Tuning a nanobody against a TF-B3 domain-containing protein

A glutamate sits on a loop of our target, offering a partner both a negative charge and a stretch of backbone for hydrogen bonds. The target is a TF-B3 domain-containing protein from Saliceae, possibly just one domain of it.

Here is its sequence: MEIFNKQLTRVDIDRQLVLPNNTRREALPFQGTRDIVIPITFGHDGVEVDVHCSCTTRRIAFTRGWVEIARNLRFNAGDFVALRREDNGRYKMTVRSGCLSRRRERERSGKEDRSDDQVI

And here is the starting nanobody: QVQLQESGGGLVQAGGSLRLSCVASGRTFRNNRMVWFRQAPGKERKFVAAITSRTIDYAESVKGRFTISRDNAKNTVHLQMNSLKPEDTAVYYCHSLNSILGTEYWGKGTQVTVSS

The predicted pose of the binder on its target:
Amino acid sequence: MEIFNKQLTRVDIDRQLVLPNNTRREALPFQGTRDIVIPITFGHDGVEVDVHCSCTTRRIAFTRGWVEIARNLRFNAGDFVALRREDNGRYKMTVRSGCLSRRRERERSGKEDRSDDQVI
Amino acid sequence: QVQLQESGGGLVQAGGSLRLSCVASGRTFRNNRMVWFRQAPGKERKFVAAITSRTIDYAESVKGRFTISRDNAKNTVHLQMNSLKPEDTAVYYCHSLNSILGTEYWGKGTQVTVSS
């Protein structure tokens, strides 16, 4: 189940990810609290990173942990991120380049591997 | 705070077995690369075994005698050590690498002593 899909802004990358207004809030594990830690998996290896998520009456945001992910995975403004809840109840994030040529290049090399420049 | 805690070390006779455990707390280590290293007195720290979501690797000196396994639900990795020899005597360290963040964590180690 897709929880949200967002085209990243520079602020999203540099500060915190503000979730879109159409986010499926009921899929997020708040359970009566306003602040949670969500283990989110990236890539096909299923490595998890803890992301802090905060909810107010006006918005939901990924806060602590998010900028580190965006930096290390080299997200750019204009890229698209999607969060899904898998059938096993785990959360998975995917990223797609907003640039057609970088998108083709990432898809071609996206199963790589393990050079330090190609983390996902 | 993130902590790795080894347990299961001790004194055992040659030919015996021990089972080491490494429990992670403070954050999820699901599918991180988990490694056992060992360090004998006055020696360099040496690789023993590693586990990822896709692979398991062993040092040649322990193949067939040691088995690494993980339980992602309990944030735990194990090292089953069989047919122990005096040269297996060392402090055994648990190591974690998150390949997304590049972050590394080390346990404080557990002593394994194999007497002849």

Every structure and change in binding we discuss comes from computer prediction, not from a lab measurement. Numbering runs sequentially along each chain, not by an antibody scheme.

That glutamate is target E48. At the start it meets T28 and R30 from CDR1, the nanobody's first binding loop, and N98 from CDR3. CDR2 touches target H44 and D45, while CDR3 reaches a hydrophobic patch beside a helix. Every substitution is in the nanobody, and each mutant is built on the best design so far, the current lead.

We begin with I100V in CDR3, where isoleucine rests against target F42, V47, V49 and L73. Computed against the current lead, it is flat for binding. Valine trades target F42 for I69 and makes a backbone hydrogen bond to N72, so the patch seems to accept either branched side chain. We keep the starting design.

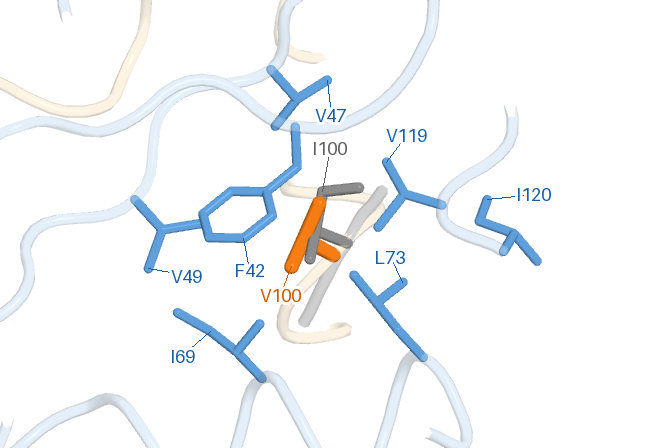
I100V, with the old side chain gray, the new one orange, and target residues including F42, V49 and L73 blue. These views use one predicted model apiece and draw its polar contacts as dashes; a bond that most other predictions lack is treated as absent in the text.

Now pair I100V with G102K, at a CDR3 glycine that has no lasting target contact. This mutant is predicted to bind more tightly than the current lead. Valine behaves as before, and lysine lies against target N72. Since I100V alone is neutral, the lysine probably supplies the gain. Both substitutions carry forward.

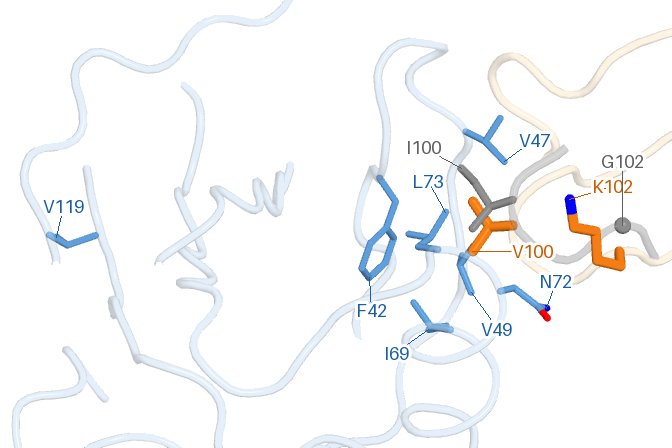
I100V and G102K near target V49, I69, N72 and L73.

Next come N31V and K102F. The CDR1 asparagine hydrogen-bonds to the backbone of target G46, and the lysine leans on target N72. The predicted verdict is strongly unfavorable. No reliable pose emerges; making two polar contact residues hydrophobic may be the trouble, but we cannot divide the blame.

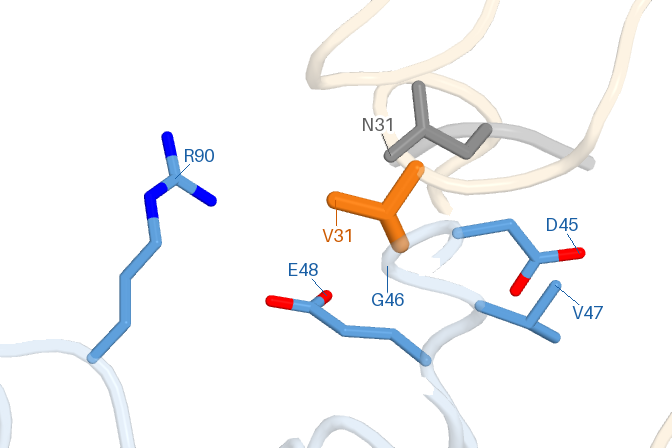
N31V beside target D45 through E48 and R90.

N98G removes the CDR3 side chain that hydrogen-bonds to the backbone of target E48. Grafting it onto the current lead greatly loosens the modelled grip. The nanobody cannot be placed with confidence, perhaps because glycine both removes an anchor and makes the loop more flexible.

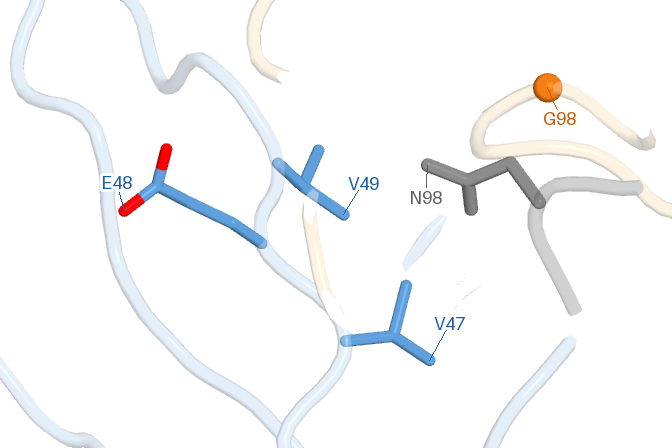
N98G laid onto the earlier pose, with target V47, E48 and V49.

K102S shortens the side chain lying against target N72. Its predicted effect on binding is detrimental. Serine only grazes that asparagine, suggesting it lacks lysine's reach.

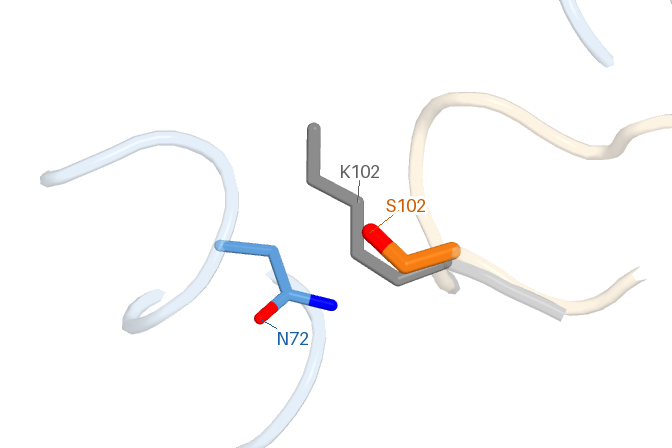
K102S beside target N72.

Take S99E with K102Q, where the CDR3 serine brushes target V47 and the lysine contacts target N72. Against the current lead, the computed result is negative for binding. The new glutamate sits near target D45, a likely repulsion, and glutamine hardly reaches N72. Either could account for the loss.

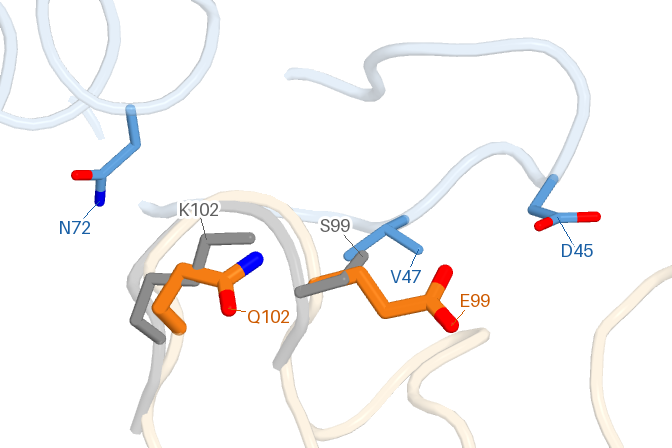
S99E and K102Q with target D45, V47 and N72.

L101D replaces a CDR3 leucine resting on target V49. This mutant is expected to bind far less tightly, and it yields no dependable pose. Pressing a carboxylate against a hydrophobic surface, near the acidic target E68, is plausibly costly.

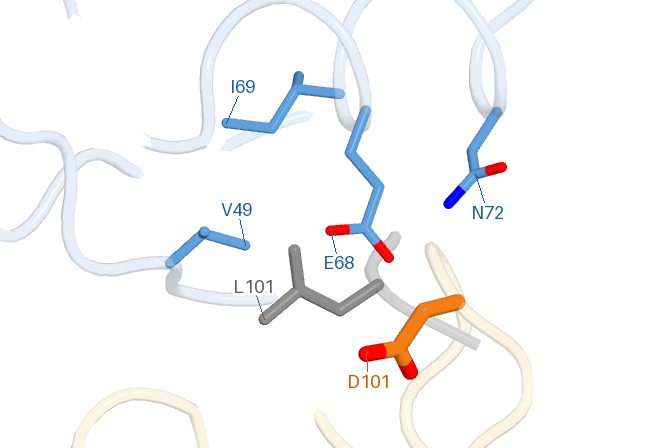
L101D laid onto the earlier pose, with target V49, E68, I69 and N72.

In CDR1, T28S trims a threonine that touches target E48. Here the computed verdict is neutral. Serine keeps the contact and hydrogen-bonds to E48, while binder R27 loses a salt bridge to target D50. The methyl group seems dispensable, and the current lead stays.

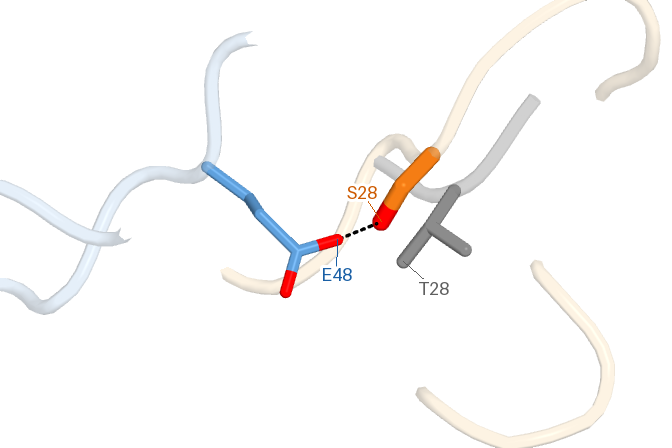
T28S beside target E48.

L97A shrinks a CDR3 leucine with no persistent target contact. Grafting it on improves the predicted grip, and it carries forward. Alanine merely skims target V47, but the pose shifts. Binder N31 now lies against target E48, pairs with it backbone to backbone, and hydrogen-bonds to D50. Binder R30 leaves the like charge of target R90, while the contacts of binder R27 with target D50 and binder T28 with target E48 disappear. The benefit looks indirect, as though less bulk lets the loops settle differently.

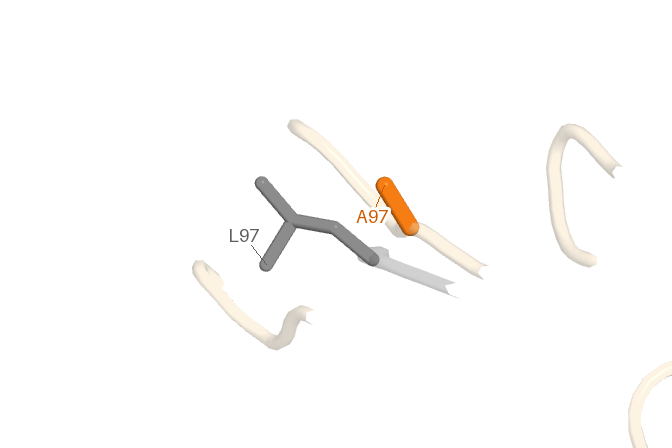
L97A, with no target residue close enough to draw.

Consider N32G in CDR1 together with A97M; both old residues lightly touch target V47. The modelled effect is severely detrimental. The pose moves again, and although binder R27 regains its salt bridge and V100 meets target V47, binder N31 loses its hold on target E48 and D50. Restored bulk at position 97 could explain this, but so could the flexible glycine.

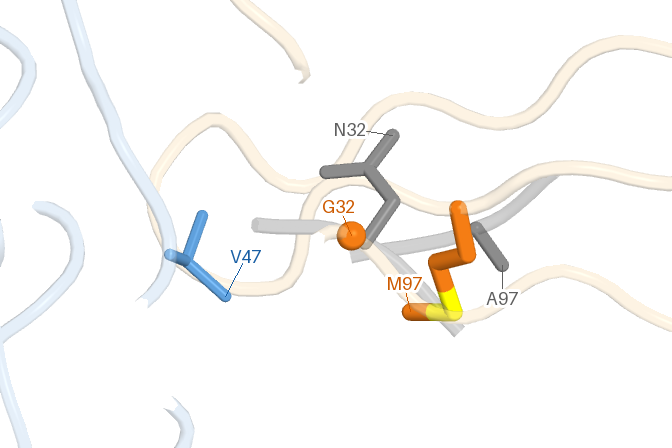
N32G and A97M near target V47, with the old binder laid onto the new pose.

R33K and R54S replace two arginines. The first, in CDR1, grazes target D45 and V47; the second, in CDR2, contacts target T41, G46 and R90 and forms a salt bridge with E86. Computed binding comes out flat, so the current lead stands. Lysine keeps the light contacts, while serine gives up most of what arginine held. New hydrogen bonds, from binder S53 to target R90 and binder K102 to target N72, may compensate.

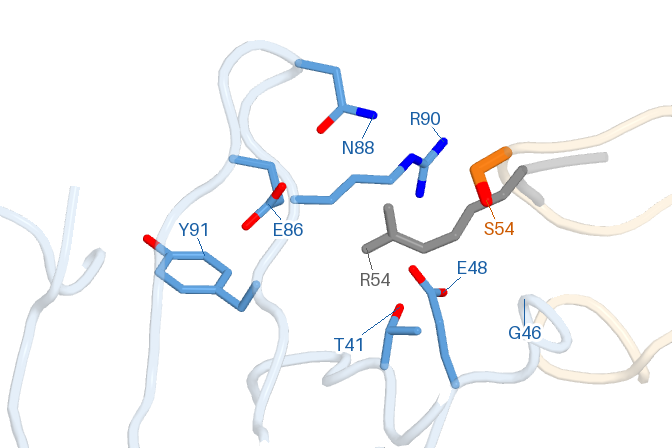
R54S among target T41, G46, E86 and R90.

N31F puts an aromatic ring in place of the asparagine that holds target E48 and D50. The mutant is predicted to bind much less tightly. Phenylalanine loses those contacts and just brushes target V47, probably being too bulky for this polar spot.

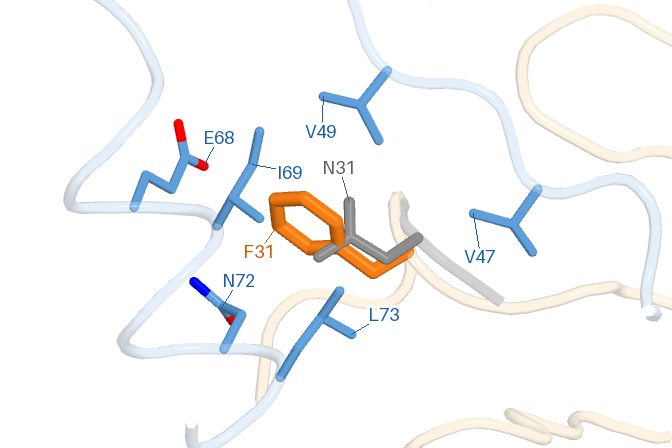
N31F with target V47, V49 and N72, the old binder laid onto the new pose.

N31Y changes the same asparagine, and comes with S53R, at a CDR2 serine skimming target G46, E48 and R90. For this pair, the predicted verdict is strongly unfavorable. Yet tyrosine keeps both hydrogen bonds and adds target P39, and arginine forms a salt bridge with target E48. Arginine also approaches the positive target R90, which may hurt, but the contacts do not readily explain so large a loss.

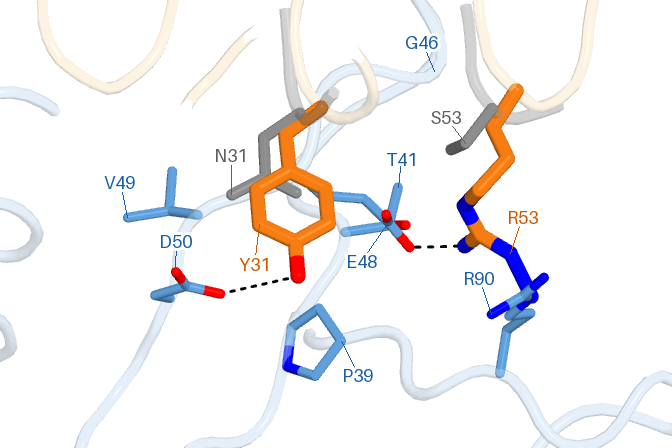
N31Y and S53R with target P39, E48, D50 and R90.

R33N alters the arginine at the fringe of target D45 and V47. Introducing it sharply loosens the modelled grip, leaving no trustworthy pose. Since lysine is tolerated here, at least alongside R54S, a long positive side chain near the acidic loop may matter more than its sparse contacts suggest.

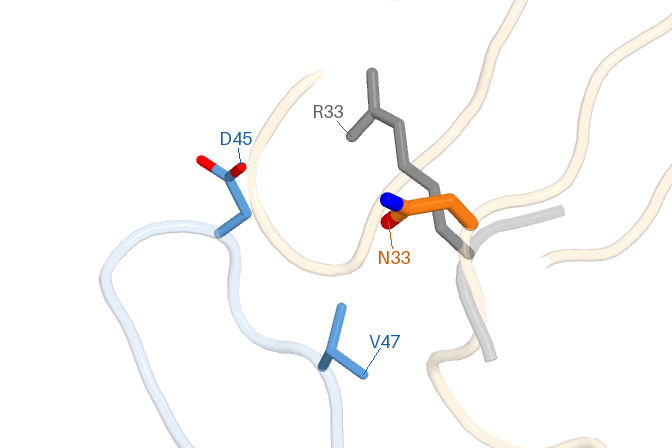
R33N near target D45 and V47.

S53P replaces the serine that lightly meets target G46, E48 and R90. Its predicted effect is favorable, and this mutant becomes the current lead. Proline nestles against target E48, and its backbone hydrogen-bonds to R90. Binder T52 gains a hydrogen bond to the backbone of target G46, and binder V100 reaches target F42, though binder R54 loses its hydrogen bond to target T41. The rigid ring may hold CDR2 in a shape that fits.

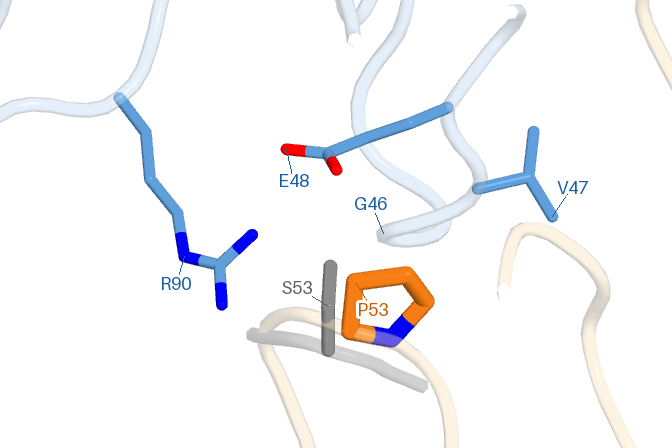
S53P with target G46, V47, E48 and R90.

Now take N31Y alone, at the asparagine bonded to target E48 and D50. Computed against the current lead, it is strongly negative for binding. Tyrosine keeps the backbone pairing and touches target P39, but loses the hydrogen bond to D50. Binder R30 and R54 lose their salt bridges to target D50 and E48, respectively, and binder P53 loses its bond to target R90. The ring seems to disturb its neighbors, in keeping with the other aromatic mutants here.

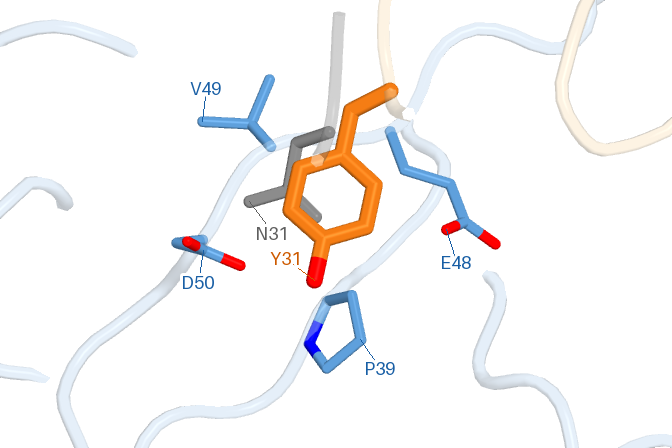
N31Y with target P39, E48, V49 and D50.

The best design overall carries S53P, L97A, I100V and G102K. It has a confidently modelled interface and is predicted to bind far better than the start.

Its sequence is: QVQLQESGGGLVQAGGSLRLSCVASGRTFRNNRMVWFRQAPGKERKFVAAITPRTIDYAESVKGRFTISRDNAKNTVHLQMNSLKPEDTAVYYCHSANSVLKTEYWGKGTQVTVSS

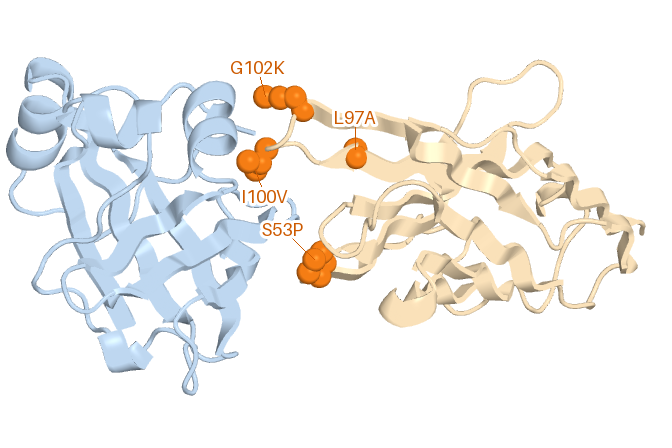
The final complex, with the target pale blue, the binder pale orange, and side chains that differ from the start as orange spheres.

So what does this target want? Along its acidic stretch from D45 to D50, the predictions favor compact hydrogen-bonding partners, above all binder N31 and N98, with a proline at 53 against target E48. On the patch formed by target F42, V49, I69 and L73, they favor valine or isoleucine at binder position 100 and leucine at 101, with lysine at 102 reaching target N72.

Behind those contacts, they favor a small alanine at binder position 97 and a long positive residue at 33, while 28 and 54 appear more forgiving. They argue against aromatic rings at 31, glycine at 98, asparagine at 33, aspartate at 101 and shortening the lysine at 102. More tentatively, they also warn against placing like charges beside target D45 or R90.